# Designing a minibinder for a BFN domain

The surface this binder covers combines a set of strands, a neighbouring helix with the loop that follows it, and a stretch near the target's C-terminus. The target is a BFN domain-containing protein from Bacillota, possibly just one domain of the full protein, and the binder has 70 residues.

Target sequence: MIPVKVKEIAFDIAMNPVLLLTDEAGKRLLPIWIGPFEAHSIALALEGVSIGRPLTHDLLKSVCEQLGAEVKSVVITDVRDGTYYAELHLKINDREAIIDARPSDAVALALRTVSPIYITEKVADYALTPEELYSPETEEARILRLPEEKKLH

Starting binder: RPIFPISESVSPRTFIEAMEKYIIAIQNGSFSSLEELIDSVDNSGLDEEVKRLLKALLKKYYEAFEERRQ

Predicted complex (target, then binder):
Amino acid sequence: MIPVKVKEIAFDIAMNPVLLLTDEAGKRLLPIWIGPFEAHSIALALEGVSIGRPLTHDLLKSVCEQLGAEVKSVVITDVRDGTYYAELHLKINDREAIIDARPSDAVALALRTVSPIYITEKVADYALTPEELYSPETEEARILRLPEEKKLH
Amino acid sequence: RPIFPISESVSPRTFIEAMEKYIIAIQNGSFSSLEELIDSVDNSGLDEEVKRLLKALLKKYYEAFEERRQ
């Protein structure tokens, strides 16, 4: 398990939102493509902006609190065929519960609950240096050619 | 080709506050088209780099919002 934190929401050349996760040293970045609703939710949590009415992820936090479920951690566990998978690790009284979640939803909740985010070694193998991520050469063609139907996380 | 980090050229808080204003307006049906939304951002008093990034996000949000409403 490798600890990561949210660096920011970024955009590819086609302006699709990208969640950037970074290691504690800032040496590697894991890009995860996400939907615009989830990008909005994460961005608000990163900057602490309150909007009066709860978003879905604010409601999810409140439901956890009302039911006595503590968000212990979030783990981005696997990547298969370009799709990332995540888990919410909850503590309910003295019991543990693990719930499958989209990475975007898991991260949005973790930011609101101030819970640690981890990735597995397998997922970390997909992380890039800043030079690789921002280079015009090696990743540009793949980003530009991602299908419209690619799964959002 | 490169991913554009918001934080290098724009205050994240300023960007997020502007973004939220427009998202609320989209949700309230204040724009009849994407073009009207983009024109509204262009006519704002925001810094040009904020406008550029804001239009990028709002376009994706507006398109997803309109599709979801159908």

Every structure here, and every gain, loss or tie in binding, is a computational estimate rather than a measurement. Each mutant is built on the baseline, the best design so far, and compared with it. Mutations always refer to the binder.

## The two chains and the target's helix

Would Arg1→Leu/Pro2→Trp/Lys60→Glu hurt how the starting binder sticks to the target?

Prediction: Yes, it should hurt. The first two mutations sit in the N-terminal loop and the third in helix 3. Neither design has a reliable bound pose, so contacts cannot explain the loss. The starting design remains the baseline.

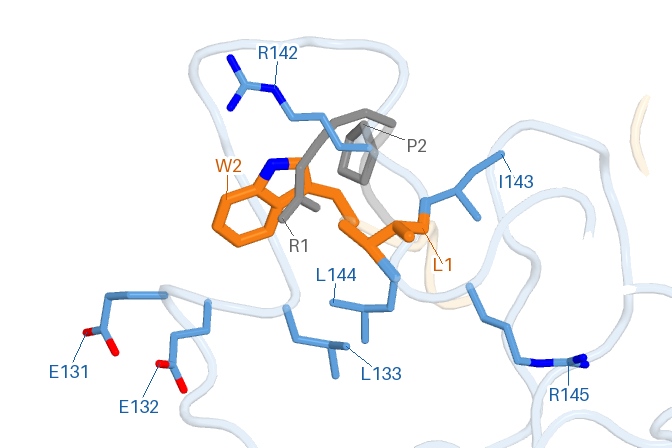
Pro2→Trp and Arg1→Leu near target Leu133 and Arg142, with old side chains in gray, new ones in orange and target residues in blue. Here and below, any dashes link polar atoms that lie close in one sampled model; the text goes by what most predictions agree on, which may be fewer bonds.

What is the net effect of Glu20→His/Tyr61→Phe on binding?

Prediction: A net gain, making this the baseline. A credible pose now appears. His20, in helix 1, hydrogen-bonds to target His40 and lies against target Leu44, Ile51 and Leu55. Phe61, in helix 3, meets target Pro36, Phe37 and His40. Shedding a charge and a hydroxyl plausibly suits these largely nonpolar patches, though either mutation could be responsible.

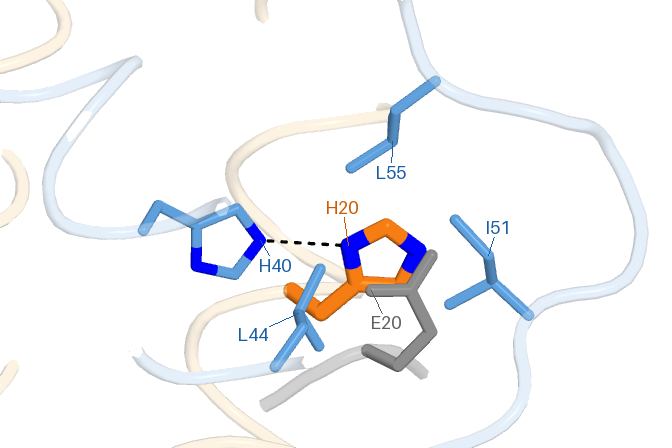
Glu20→His with target His40, Leu44, Ile51 and Leu55.

Which binds more strongly, Pro12→Arg/Ile16→Ala/Ile23→Tyr or the baseline?

Prediction: The mutant appears far stronger and takes over. All three mutations lie in helix 1. Pro12 only grazes target Glu47, whereas Arg12 forms a salt bridge with it. Ala16 keeps target Ala43 and Glu47 but lets go of Leu44, and Tyr23 adds target Phe37 to its His40 contact. The pose shifts, bringing binder Phe15 onto target Phe11 and binder Leu57 onto target Pro36. Charge pairing and a closer fit may both contribute.

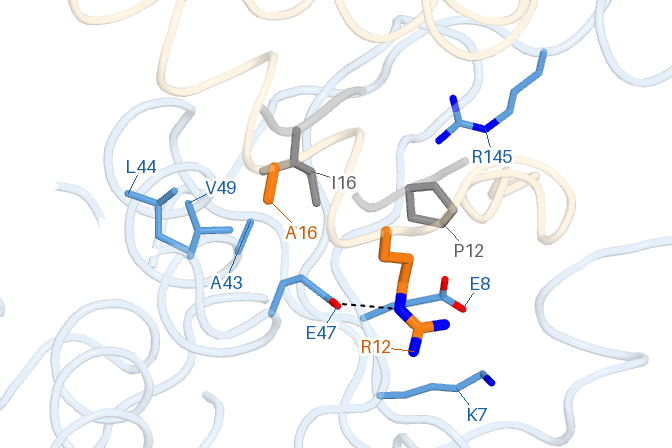
Ile16→Ala and Pro12→Arg with target Glu8, Ala43, Leu44 and Glu47.

## The N-terminal loop and helix 1

Is Ile3→His/Tyr23→Met/Lys60→Tyr an improvement or a regression in binding?

Prediction: A large regression, so the baseline holds. Ile3 rests against target Val18, Trp33 and Leu133, Tyr23 against Phe37 and His40, and Lys60 against Pro36. The mutant has no dependable pose. Polar histidine may fit poorly among the greasy neighbours of position 3, but the other mutations could matter as much.

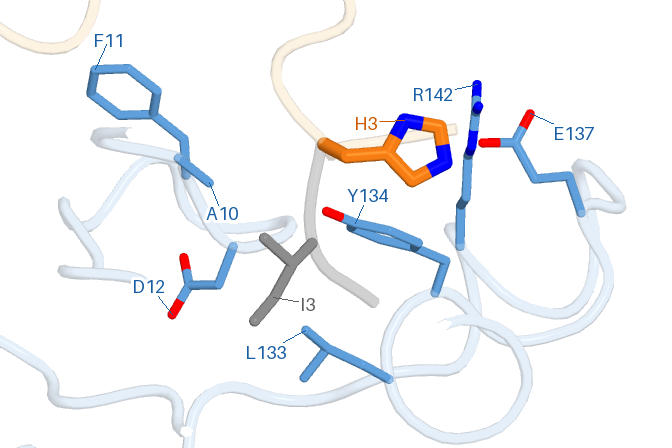
Ile3→His, laid onto the baseline pose, near target Asp12, Leu133 and Tyr134.

Would Phe4→Leu/Ala16→Met/Ala56→Pro weaken binding?

Prediction: Yes, severely, and it is dropped. Phe4 makes a backbone hydrogen bond with target Phe11 and touches target Asp12, Ile13 and Arg142. In the shifted pose, Leu4 retains only Ile13, and Met16 merely brushes target Ala43 and Glu47, which Ala16 packs against. Pro56 still meets target Met15, but proline lacks an amide hydrogen and may distort helix 3.

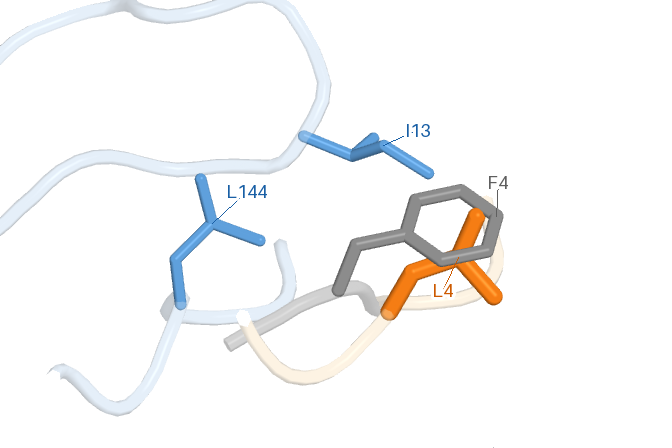
Phe4→Leu near target Ile13 and Leu144, with the old binder laid onto the new pose.

What does Pro2→Trp/Arg12→Trp do to binding overall?

Prediction: A large net loss, leaving the baseline in place. Pro2 makes a backbone hydrogen bond with target Ile13, and Arg12 pairs with target Glu47. With the two tryptophans, no convincing pose remains. Losing the charge or adding bulk could account for this.

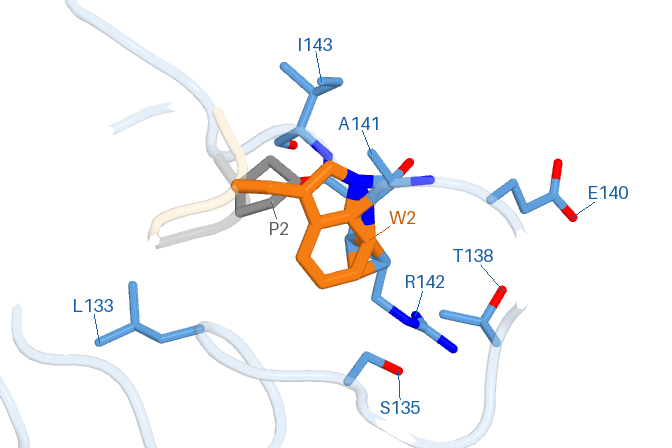
Pro2→Trp near target Leu133, Ser135 and Arg142.

Rank Arg1→Glu/Arg13→Ile/Met19→Glu against the baseline: which holds the target more tightly?

Prediction: The baseline, by far, so it stays. Arg1 leans on target Trp33, Arg13 hydrogen-bonds to the backbone of target Glu47 and Gly48, and Met19 lies against target His40. The mutant's pose is unresolved. Isoleucine cannot make those side-chain hydrogen bonds, and the added negative charge may clash with an already acidic target.

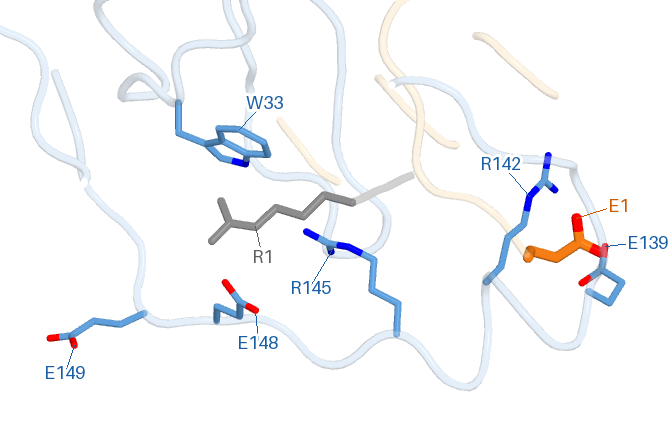
Arg1→Glu, laid onto the baseline pose, near target Trp33, Glu139 and Arg142.

## Around the target's strands

Is Phe4→Met/Leu53→Tyr/Lys60→Gln a step forward or back for binding?

Prediction: A step forward, and it becomes the baseline. Met4 keeps the backbone bond to target Phe11 but loses the packing that Phe4 provides. In helix 3, Tyr53 meets target Phe11 and Met15 just as leucine does, and Gln60 stays on target Pro36. These contacts offer no clear reason for the gain.

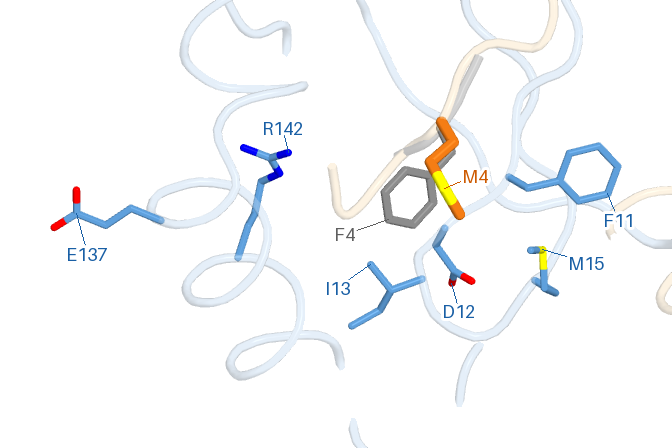
Phe4→Met with target Phe11, Asp12, Ile13 and Met15.

Would Arg1→Ser/Leu57→Met harm the binder's hold?

Prediction: No, it should help, and both mutations are kept. Arg1 has no stable partner in this baseline, and Ser1 only skims target Leu144 and Arg145. Leu57 touches target Pro36, while Met57 also reaches target Phe11 and Pro17. The longer, flexible side chain probably fills this hydrophobic patch better, although it is not tested alone.

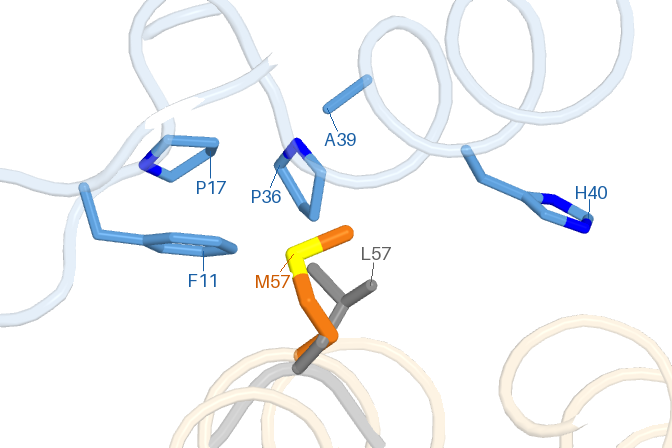
Leu57→Met with target Phe11, Pro17 and Pro36.

What is the net effect on binding of Arg12→Gln/Tyr53→Leu?

Prediction: A net loss, so the baseline is unchanged. Gln12 still touches target Glu47 and hydrogen-bonds to target Glu8, but the salt bridge is gone. Leu53 keeps both of tyrosine's partners, target Phe11 and Met15. The missing positive charge is therefore the likelier cause.

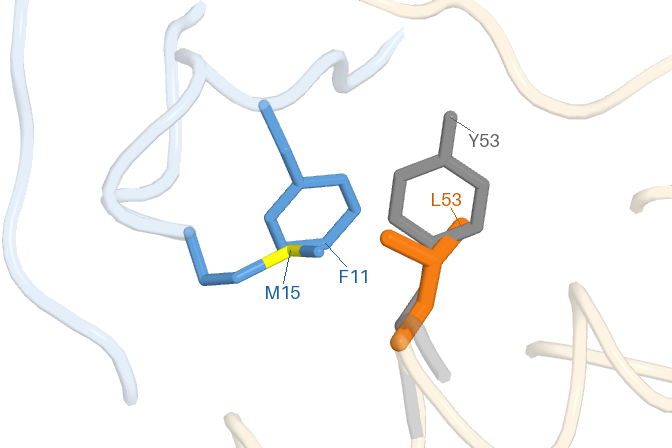
Tyr53→Leu with target Phe11 and Met15.

Between Ile3→Tyr/Met4→Phe/Ala16→Phe and the baseline, which is the stronger binder?

Prediction: The baseline, by a wide margin, and it is retained. The pose shifts. Tyr3 finds no lasting partner, whereas Ile3 contacts target Asp12, Trp33 and Leu133. Phe4 loses the backbone bond to target Phe11 and moves to Arg142 and Leu144. Phe16 trades target Glu47 for Ile9, Phe11 and Leu146. Since an earlier baseline accommodates Phe4, bulk at position 3 or 16 is more suspect.

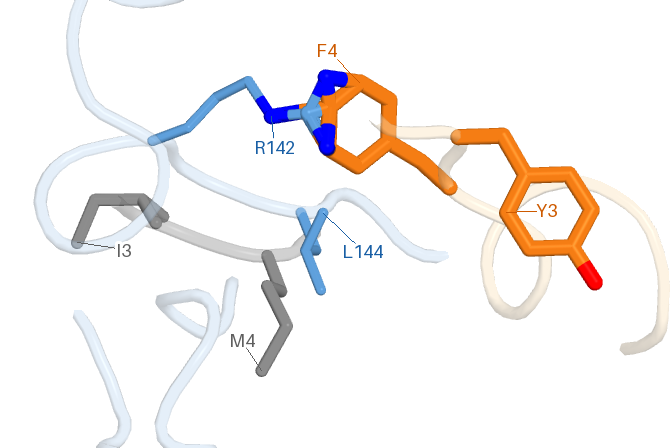
Ile3→Tyr and Met4→Phe near target Arg142 and Leu144, with the old binder laid onto the new pose.

Does Pro2→Lys/Phe61→Trp improve binding or set it back?

Prediction: It sets binding back sharply and is discarded. Lys2 makes a backbone hydrogen bond to target Ile13, which Pro2 only grazes here. Trp61 meets the same target Pro36, Phe37 and His40 as phenylalanine. The larger ring may fit awkwardly, but the contacts themselves do not explain the drop.

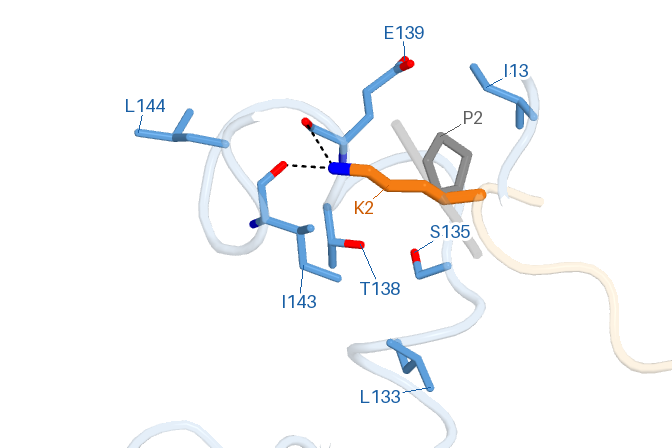
Pro2→Lys near target Ile13, Leu133 and Ser135.

## The loop backbone and the helix faces

Would Pro2→Asn/Pro5→Lys/Ser11→Asp hurt binding?

Prediction: No, it should strengthen it, giving a new baseline. All three mutations lie ahead of helix 1. Asn2 replaces proline's glancing contacts with a backbone bond to target Ile13 and packing against Ile13 and Ser135. Lys5 stays on target Tyr134, and position 11 has no consistent contact either way. Binder Met4 now nestles against target Phe11 and Met15, and binder Arg12 forms a salt bridge with target Glu8. Removing two prolines may let the loop settle along the target's strand.

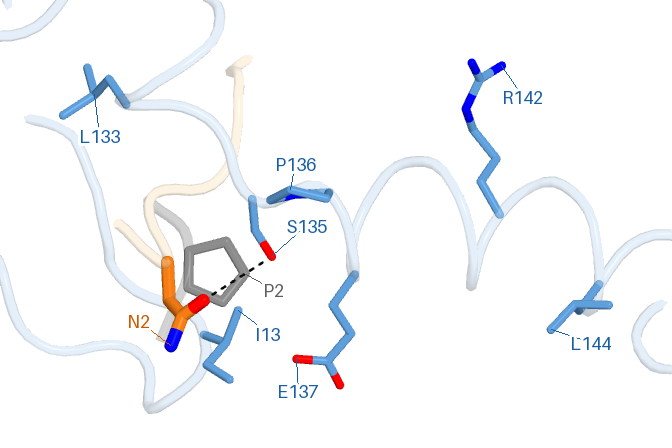
Pro2→Asn with target Ile13, Leu133 and Ser135.

Where does Met4→Ala/Phe61→Tyr/Ala64→Val leave binding on balance?

Prediction: Much weaker, so none of these is kept. Ala4 preserves the backbone bond but gives up methionine's packing on target Phe11, Asp12, Ile13 and Met15. Tyr61 loses target Phe37 and His40 and hardly reaches Pro36. Val64 and the unchanged binder Phe65 both leave target Phe37. Nonpolar packing thins at two sites, and either could explain the loss.

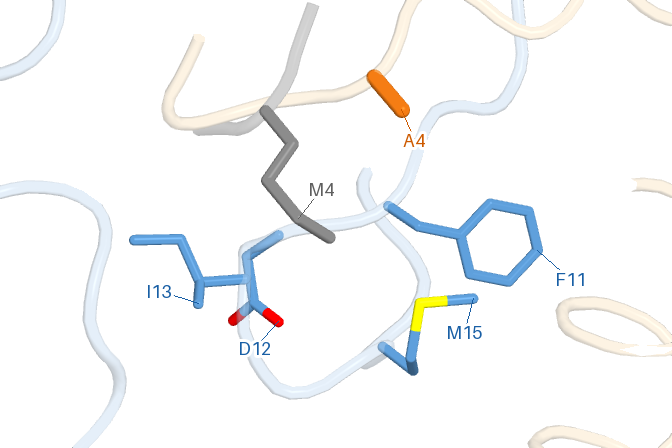
Met4→Ala with target Phe11, Asp12, Ile13 and Met15.

Rank Asn2→Asp/Tyr23→Trp against the baseline: which binds better?

Prediction: The baseline binds more strongly and stays. Asp2 keeps the backbone bond to target Ile13 but loses Ser135, and its charge may be unwelcome near the target's acidic C-terminal stretch. Trp23 holds target His40 but swaps Phe37 for Leu55, giving up an aromatic partner.

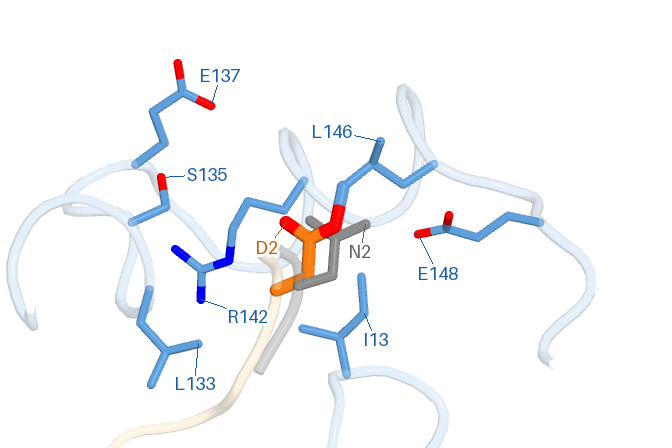
Asn2→Asp near target Ile13, Ser135 and Glu137.

For binding, is Tyr23→Phe/Met57→Gln an improvement or a regression?

Prediction: A large regression, and it is set aside. Phe23 keeps target Phe37 but loses His40. Gln57 still touches target Phe11 and gains a hydrogen bond to the backbone of target Met15, yet leaves Pro17 and Pro36. Binder Ala16 also parts from target Ala43 and Glu47. The new polar bond apparently cannot repay the lost packing.

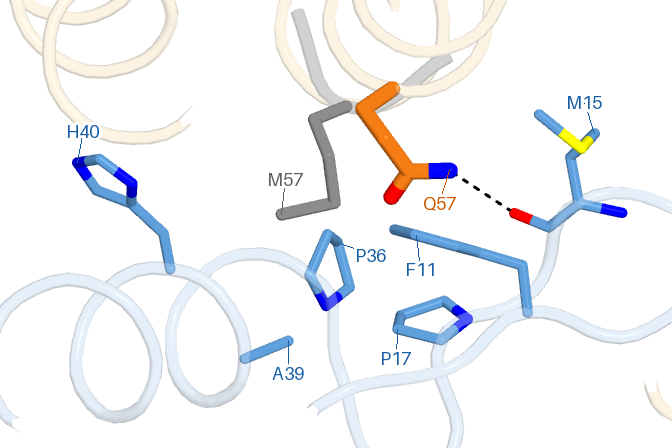
Met57→Gln with target Phe11, Met15, Pro17 and Pro36.

Would Asn2→Val/Gln60→Asn/Ala64→Lys loosen the binder's grip?

Prediction: No, it likely has no real effect, and the baseline stands. Val2 keeps the backbone bond to target Ile13 while its packing moves to target Pro136 and Glu139. Asn60 stays on target Pro36, and Lys64 on target Phe37. With the main contacts intact, these positions seem to allow some variety.

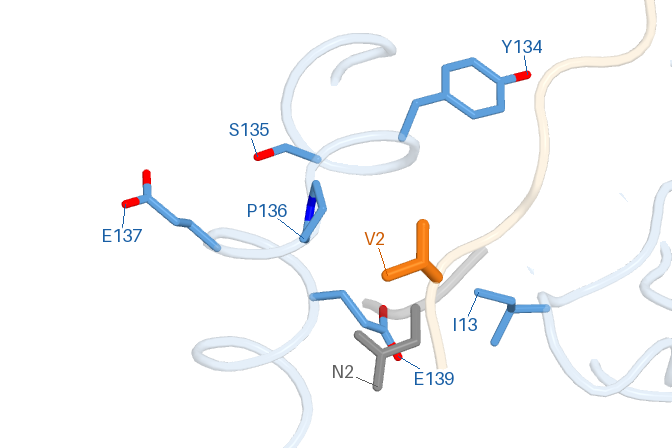
Asn2→Val with target Ile13, Pro136 and Glu139.

What is the net effect of Arg12→Lys/Arg13→Lys/Tyr53→Leu on binding?

Prediction: No net effect, so the baseline remains. Lys12 preserves the salt bridge to target Glu8. Lys13 still touches target Glu47, though arginine's hydrogen bonds to the target backbone vanish. Leu53 keeps target Phe11 but loses Met15. Leu53 also appears in the weaker Gln12 mutant, which supports the inference that charge at position 12 matters.

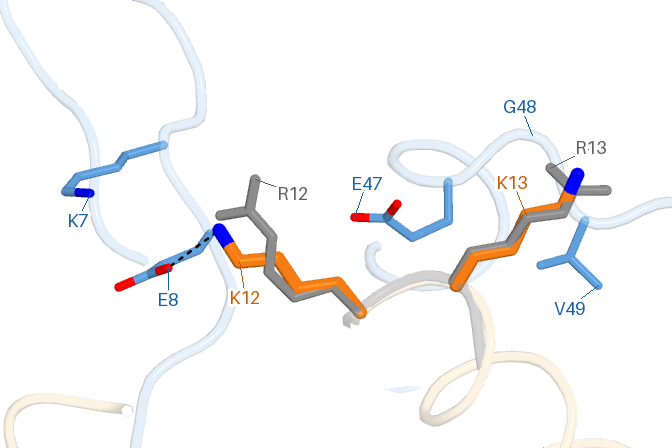
Arg13→Lys and Arg12→Lys with target Glu8, Glu47, Gly48 and Val49.

## What this target wants

The best design overall is the baseline established by Pro2→Asn/Pro5→Lys/Ser11→Asp. It has a confidently modelled interface and is predicted to bind far better than the start.

Final binder: SNIMKISESVDRRTFAEAMHKYYIAIQNGSFSSLEELIDSVDNSGLDEEVKRYLKAMLKQFYEAFEERRQ

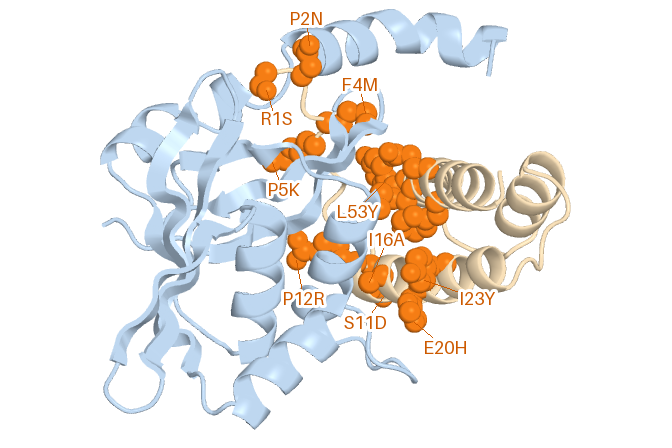
The whole final complex, with the target in pale blue, the binder in pale orange and side chains that differ from the start as orange spheres.

Because the mutations come in groups, preferences at single positions are inferences. In the N-terminal loop, the predictions favor backbone hydrogen bonds from binder positions 2 and 4 to target Ile13 and Phe11. Asparagine or valine suits position 2, isoleucine fits position 3 against target Val18, Trp33 and Leu133, and methionine supplies packing at 4.

In helix 1, they favor positive side chains at 12 and 13, near target Glu8 and Glu47, and a small residue at 16, facing target Ala43. His20 and Tyr23 flank target His40. In helix 3, they favor flexible, nonpolar Met57 among target Phe11, Pro17 and Pro36, and Phe61 against target Pro36, Phe37 and His40. Positions 53, 60 and 64 appear more forgiving.

The predictions argue against neutralizing position 12, putting histidine or tyrosine at 3, trimming 4 to alanine, adding bulk at 16, making 57 polar, enlarging the ring at 61 or placing proline within helix 3.